The target is a bacterial toxin, or possibly one domain of it, and the binder is a nanobody (VHH).

Target sequence: MLSVLRLIWDSWNVSHIARHKVTQDEVEEVCHNDPLVQEGKKNCLLVIGITKDKKVLSIILDYEDGKGVYYPVTARAASKKERKLYKQEDDKK

Starting nanobody: QVQLVESGGGLVQAGGSLRLSCAASGATISNFAMTWFRQAPGKEREFVAAVERDGDTTTYLPSVKGRFTISRDNAKNTVYLQMSSLKPEDTAVYYCGGLEEDPDGSEWAKYYWGQGTQVTVSS

In silico complex, binder last:
């Protein structure tokens, strides 16, 4: 469902997600590991997924002009409700 | 509904200055990380500057650091970008962004964009 050719990183989004104790590598892991994806408002995607270390993240991606190119706006550890939703959808696979 | 409206763009000669404003309505920006991005024709959008909700933590694109200053006025519900020493390569549409995050992490984050304001720097 989510097909990522490239995530766009800069000094802000890297430092911003670090405030939530999330690394750039963890966001890359989630986005390439069959995450749950929902469309949000104004060309945003809501992404919930799991890292290799079993950490569940909640990510907002913004659309860029290129196909498969996204900008991670923020990421954090998934809430209890988001983890439950992820498990329910993952169990259907 | 939350709206962000940019203003203050225009045509300016190289070496000049402009101050962009982003007025928010429908929510208070005190809960927002506020950002500026820009996009020149045929290029991807590029991060320019951000101020976190704490008001003290700022981040800049390296090529604008020292020339641009982001600030916020929560009482006026407005964020500013003071641009100095402008160069032709700063020519772009500048977009204000707002990231509303729940400090407790119990609510989904929300991300808002303005419509943009044109800045043109002539040589």
């Amino acid at each position: 469902m989510l097909s990522v050719l490239r995530l766009i990183w800069d000094s802000w989004n890297v430092s911003h997600i670090a405030r939530h104790k999330v690394t750039q590598d963890e966001v890359e892991e989630v986005c390439h590991n069959d995450p749950l994806v929902q469309e949000g408002k104004k060309n945003c995607l809501l992404v919930i997924g799991i890292t290799k270390d079993k950490k569940v993240l909640s990510i907002i991606l913004d659309y860029e002009d290129g196909k498969g190119v996204y900008y991670p706006v923020t990421a954090r550890a998934a809430s209890k409700k988001e983890r439950k939703l992820y498990k329910q959808e993952d169990d259907k696979k | 509904q939350v709206q962000l409206v940019e203003s203050g763009g225009g045509l300016v000669q190289a070496g000049g200055s402009l101050r962009l404003s982003c007025a928010a309505s429908g929510a208070t920006i005190s809960n927002f990380a506020m950002t500026w991005f820009r996009q020149a024709p045929g290029k991807e959008r590029e991060f320019v500057a951000a101020v976190e909700r704490d008001g003290d933590t700022t981040t800049y694109l390296p090529s604008v650091k020292g020339r641009f200053t982001i600030s916020r006025d929560n009482a006026k519900n407005t964020v500013y970008l003071q641009m100095s020493s402008l160069k032709p390569e700063d020519t772009a549409v500048y977009y204000c962004g707002g990231l509303e995050e729940d400090p407790d992490g119990s609510e989904w984050a929300k991300y808002y964009w303005g419509q943009g304001t044109q800045v043109t720097v002539s040589s």

The site spans helices and strands of the toxin. Its helical part presents Ser11, Trp12, His16, Arg19 and His20, while its strands contribute Cys44, Leu46, Asp62, Tyr71, Val73, Thr74 and Arg76. The nanobody meets this surface with its framework and its three binding loops, CDR1 to CDR3. Numbering is sequential along each chain and follows no antibody scheme.

Every structure and effect described here is computed rather than measured. Each mutant carries one replacement in the nanobody and is compared with the baseline, the best design up to that point. Only an improvement is carried forward.

Predicted affinity after p.Glu101Tyr, in CDR3, stands far below that of the baseline. The glutamate hydrogen-bonds to the toxin's His16, His20 and Thr74, whereas tyrosine only grazes the histidines. A compact carboxylate can accept hydrogen bonds from several directions, which a bulky ring with one hydroxyl probably cannot reproduce here.

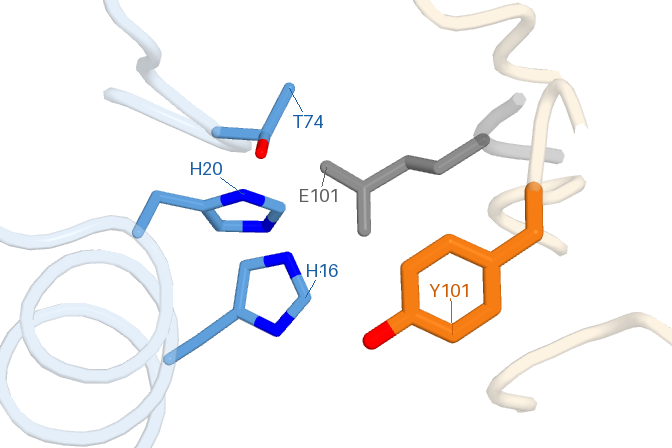
Close-up of p.Glu101Tyr, with the old side chain in gray, the new one in orange and toxin residues His16, His20 and Thr74 in blue. Each close-up shows one of several predicted models, with close polar atoms joined by dashes; some don't hold up in repeat predictions, and the text doesn't count them.

When placed in the baseline, p.Glu52Asp shifts predicted binding unfavorably. This CDR2 glutamate hydrogen-bonds to the toxin's Trp12 and His16 and forms a salt bridge with its Arg19. Aspartate keeps the charge but is one methylene shorter, and it merely brushes Arg19. Charge apparently needs sufficient reach to be useful.

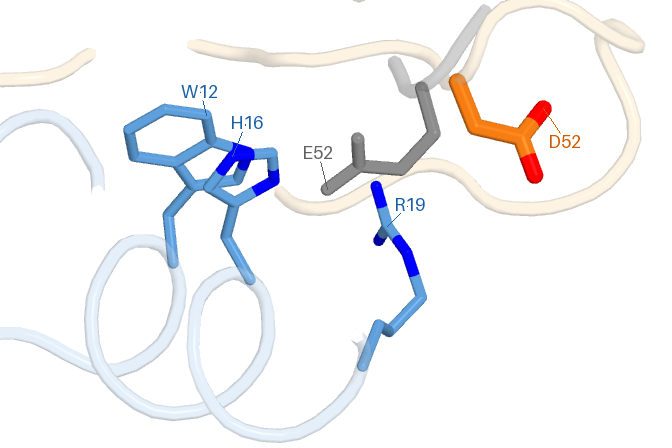
The p.Glu52Asp replacement with toxin residues Trp12, His16 and Arg19.

In the p.Leu99Phe mutant, interaction with the toxin is expected to be disfavored. Leucine, in CDR3, rests against the toxin's Trp12, His16, Val73 and Thr74, and phenylalanine retains only Trp12 and Val73. The nanobody's Glu52 and Glu101 also lose their hydrogen bonds to His16, suggesting that the larger ring disturbs the polar contacts around it.

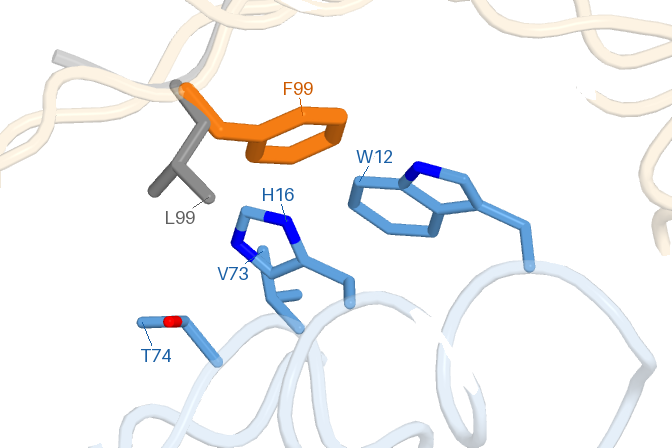
The p.Leu99Phe replacement with toxin residues Trp12, His16, Val73 and Thr74.

The modelled interaction between the toxin and the p.Thr59Trp mutant suffers. Threonine, in CDR2, lies against the toxin's Ser11 and Trp12, while tryptophan meets Trp12 and Ser15. The nanobody's Glu101 gains a salt bridge to toxin Arg19, but its Asp54 loses one, and its Glu52 no longer bonds to toxin His16. The added bulk seems to rearrange this network at a net cost.

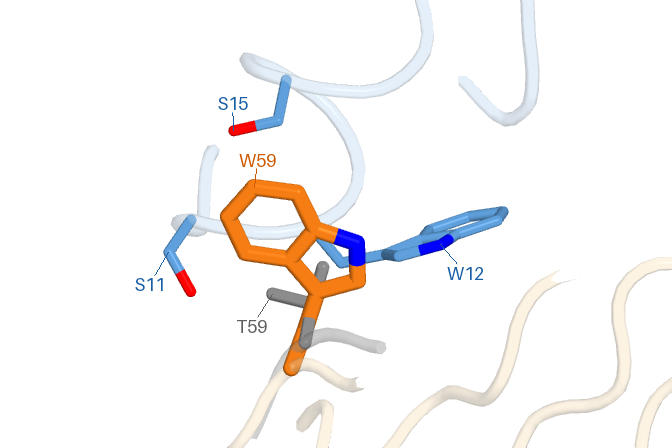
The p.Thr59Trp replacement with toxin residues Ser11, Trp12 and Ser15.

The CDR1 replacement p.Thr35Met leaves predicted binding about as it is. Both side chains touch the toxin's Trp12. Backbone hydrogen bonds appear elsewhere, to toxin Glu64 and Ser79, while the nanobody's Leu99 loses contact with Trp12. These changes may offset each other, and threonine stays.

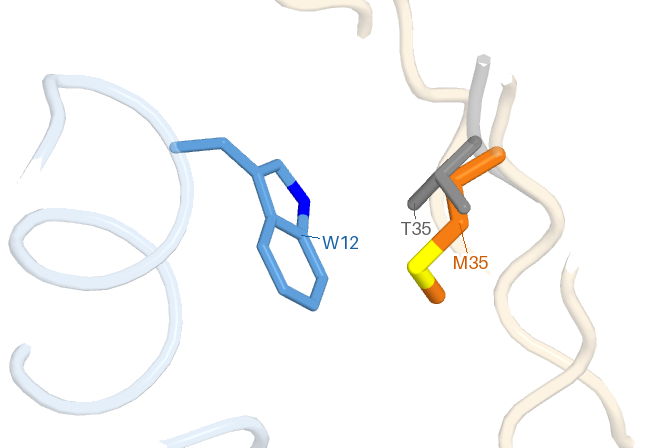
The p.Thr35Met replacement with toxin residue Trp12.

Computed affinity after p.Glu52Met falls below that of the baseline. Methionine is long enough to lie against the toxin's Trp12 and Arg19, but it supplies neither the hydrogen bonds nor the salt bridge of glutamate. Taken with the aspartate mutant, this suggests that the position needs length and a carboxylate together.

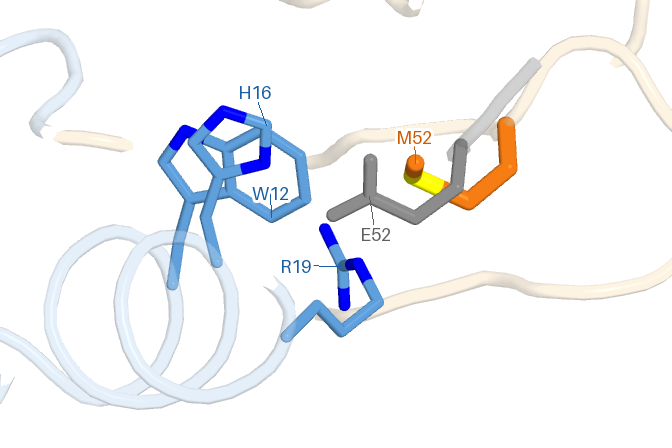
The p.Glu52Met replacement with toxin residues Trp12, His16 and Arg19.

Introduced into the baseline, p.Glu52Val moves predicted binding in an unfavorable direction. Valine also touches the toxin's Trp12 and Arg19 without making polar bonds. New contacts elsewhere, including one between nanobody Ala33 and toxin Trp12, apparently fail to compensate.

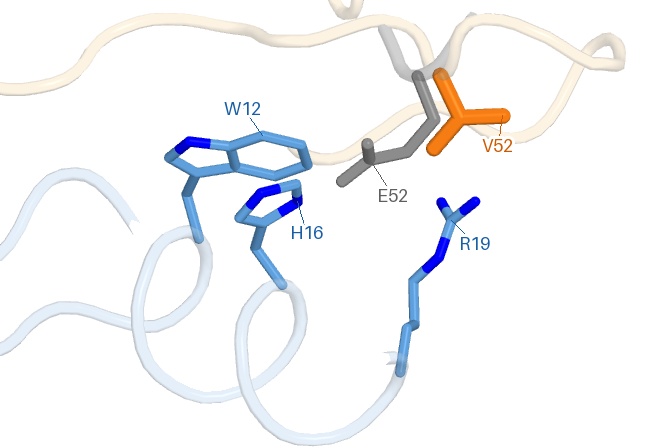
The p.Glu52Val replacement with toxin residues Trp12, His16 and Arg19.

With p.Trp108Pro, interaction with the toxin is predicted to be strongly favored. The CDR3 tryptophan contacts the toxin's Leu46, Ile48 and Glu82, and proline keeps only Leu46, so the contacts do not explain the gain. Proline restricts the backbone and may steady the loop in a suitable shape, or the large indole may have been an awkward fit. This mutant becomes the baseline.

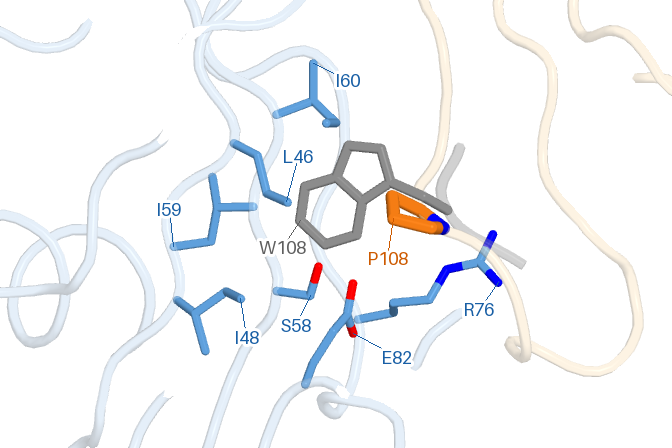
The p.Trp108Pro replacement with toxin residues including Leu46, Ile48 and Glu82.

The computed interaction between the toxin and the p.Glu52Ala mutant suffers greatly. Alanine makes no lasting contact, giving up the bonds to the toxin's Trp12, His16 and Arg19, and the nanobody's Asp54 loses its salt bridge too. A methyl group seems too small to offer even the packing that methionine and valine retain.

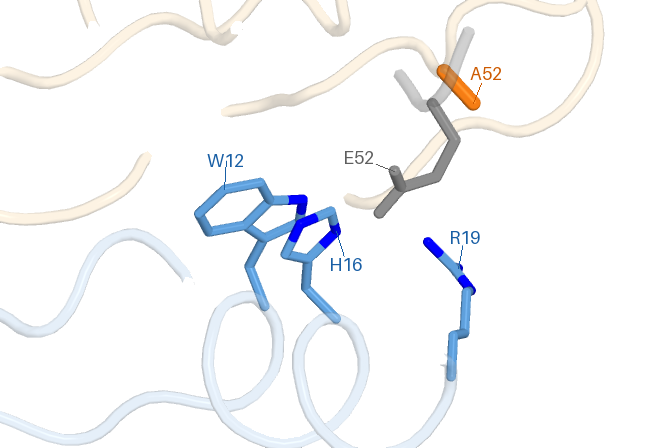
The p.Glu52Ala replacement with toxin residues Trp12, His16 and Arg19.

In CDR2, p.Arg53Pro leaves predicted binding essentially unchanged. Neither arginine nor proline engages the toxin consistently. The salt bridge from nanobody Asp54 to toxin Arg19 disappears without evident cost, a hint that it contributes little. The baseline keeps arginine.

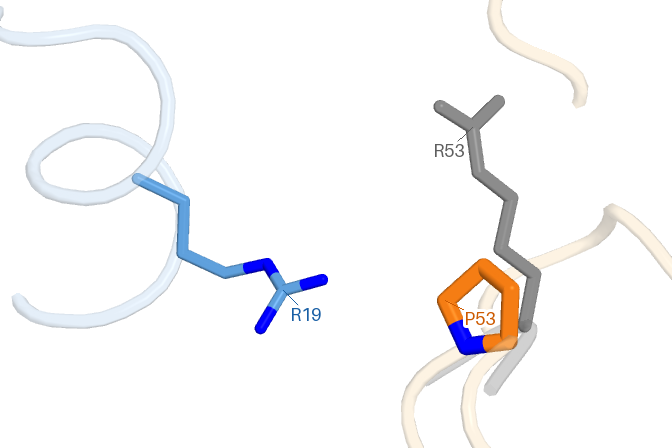
The p.Arg53Pro replacement with toxin residue Arg19.

Expected affinity after p.Leu99Arg lies far below that of the baseline. The mutant cannot be placed reliably on the toxin, so its contacts are unknown. Leucine sits among toxin residues that include Trp12 and Val73, and burying a long, charged side chain there is plausibly costly.

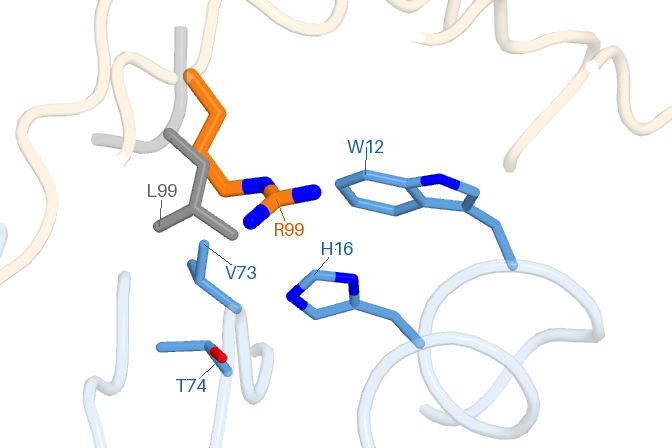
The p.Leu99Arg replacement with toxin residues Trp12, His16, Val73 and Thr74.

Placing p.Glu101Asn in the baseline shifts modelled binding sharply for the worse. Asparagine can form hydrogen bonds, yet it holds none of glutamate's to the toxin's His16, His20 and Thr74, and it finds no other stable partner. Nanobody Pro108 also parts from toxin Leu46. Polarity alone seems insufficient in a shorter, neutral side chain.

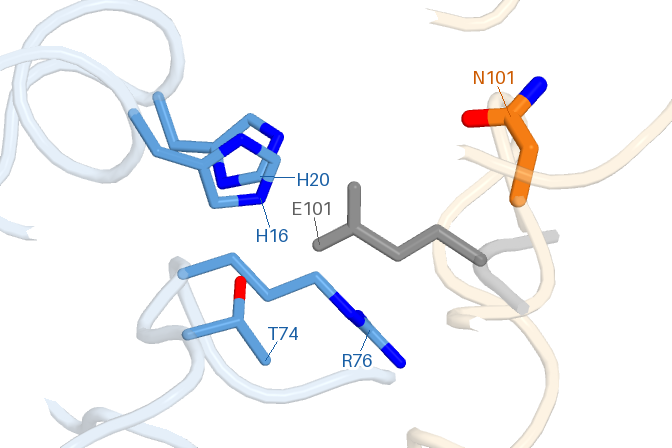
The p.Glu101Asn replacement with toxin residues His16, His20, Thr74 and Arg76.

In the p.Asp54Leu mutant, interaction with the toxin is expected to be largely unaffected. The CDR2 aspartate pairs with the toxin's Arg19, whereas leucine has no persistent contact. The nanobody's Asp56 takes up a salt bridge with that arginine, so a nearby acid may be able to stand in. The replacement is not kept.

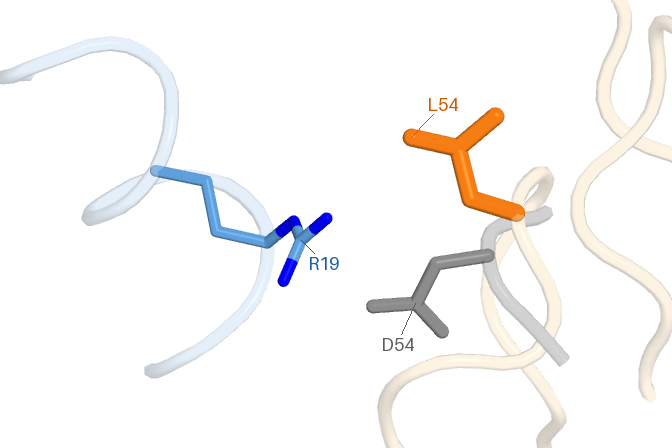
The p.Asp54Leu replacement with toxin residue Arg19.

The predicted interaction between the toxin and the p.Tyr111Leu mutant benefits. In the baseline, this CDR3 tyrosine rests on the toxin's Cys44 and Val73. Leucine keeps both and adds toxin Asp62, although the nanobody's Trp113 loses its hydrogen bond to that residue. The smaller aliphatic side chain may fit the strand surface more closely. The baseline now carries both Pro108 and Leu111.

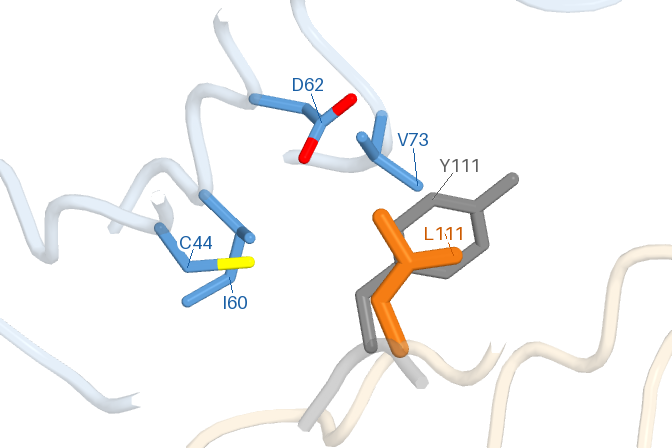
The p.Tyr111Leu replacement with toxin residues Cys44, Ile60, Asp62 and Val73.

The CDR3 replacement p.Ala109Tyr greatly weakens predicted binding. Alanine only skims the toxin's Ile60 and Thr74, while tyrosine presses against both, reaches its Arg76 and hydrogen-bonds to its His20. However, the nanobody's Asp54, Leu99 and Glu101 lose contacts with toxin Arg19, Trp12 and His16, respectively. The ring probably wins its own contacts by displacing others.

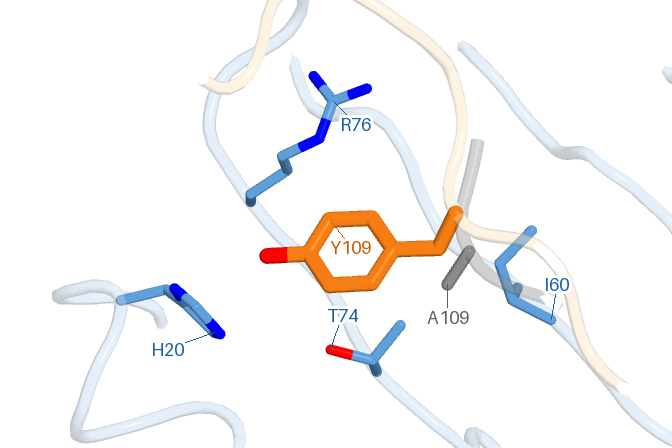
The p.Ala109Tyr replacement with toxin residues His20, Ile60, Thr74 and Arg76.

Computed affinity after p.Glu101Tyr, now made alongside Pro108 and Leu111, stands far below that of the baseline. This time tyrosine hydrogen-bonds to the toxin's His16 and leans on its His20, but the bonds to His20 and Thr74 are gone. Nanobody Glu52 also loses its salt bridge to toxin Arg19. A large penalty in both backgrounds points to a specific need for glutamate.

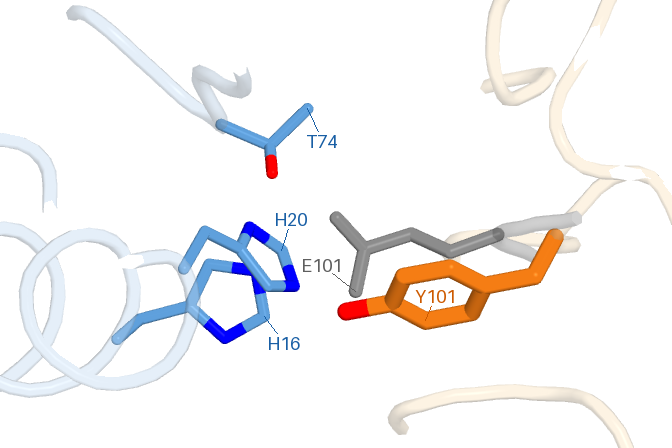
The p.Glu101Tyr replacement with toxin residues His16, His20 and Thr74.

When made in the baseline, p.Leu111Ile leaves predicted binding roughly where it was. Leucine touches the toxin's Cys44, Asp62 and Val73, and isoleucine only Val73. Moderate size and aliphatic character may therefore matter more than the exact contacts. Leucine stays.

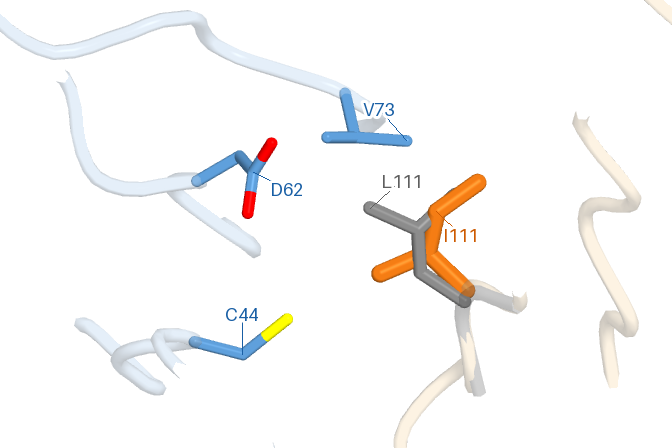
The p.Leu111Ile replacement with toxin residues Cys44, Asp62 and Val73.

With p.Ser106Trp, interaction with the toxin is expected to be strongly disfavored. This CDR3 serine lightly touches the toxin's Arg76 and Ser79, while tryptophan settles against its Lys80. Nanobody Glu107 gains a salt bridge to toxin Lys81, among other new contacts. Yet the nanobody's Gly105 loses a backbone hydrogen bond to toxin Arg76, and its Leu99 and Glu101 lose packing against toxin Trp12 and His16, respectively. The indole may pull the loop out of position.

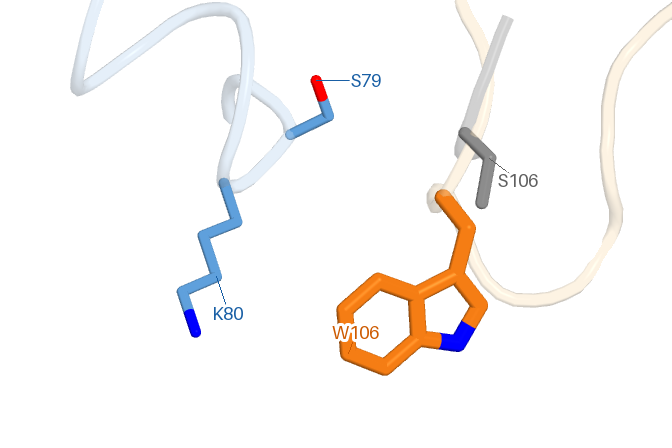
The p.Ser106Trp replacement with toxin residues Ser79 and Lys80.

The best design overall combines p.Trp108Pro and p.Tyr111Leu. It is predicted to bind far better than the starting nanobody, and its interface is modelled with confidence.

Final nanobody: QVQLVESGGGLVQAGGSLRLSCAASGATISNFAMTWFRQAPGKEREFVAAVERDGDTTTYLPSVKGRFTISRDNAKNTVYLQMSSLKPEDTAVYYCGGLEEDPDGSEPAKLYWGQGTQVTVSS

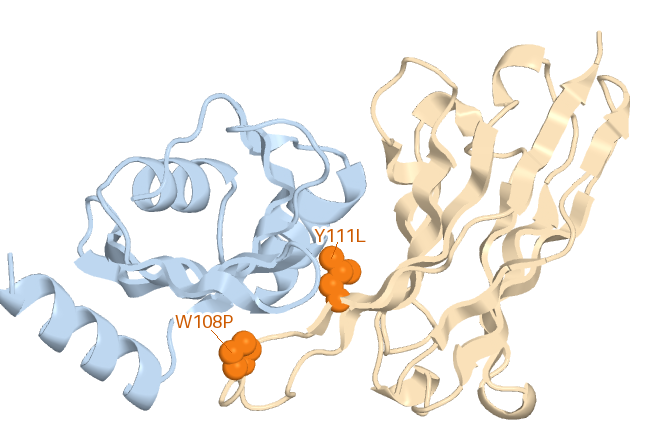
The whole final complex, with the toxin in pale blue, the nanobody in pale orange and the side chains changed by p.Trp108Pro and p.Tyr111Leu as orange spheres.

Against this toxin, the predictions favor glutamates at nanobody positions 52 and 101, the first engaging toxin Trp12, His16 and Arg19 and the second toxin His16, His20 and Thr74. They favor leucine at nanobody position 99, bridging toxin Trp12 and the strand surface. Further along CDR3, they prefer proline at 108 against toxin Leu46, and leucine or isoleucine at 111 against toxin Val73. The framework adds aromatic packing through Phe37 and Phe47 and salt bridges through Glu44 and Arg45, although no mutant tests these.

Nanobody positions 35, 53 and 54 each tolerate the one replacement tried. The predictions argue against shortening or neutralizing the glutamates at 52 and 101, putting an aromatic ring or a positive charge at 99, and exchanging the small residues at 59, 106 and 109 for large aromatics, whose new contacts come with losses around the toxin's Trp12, His16 and Arg19.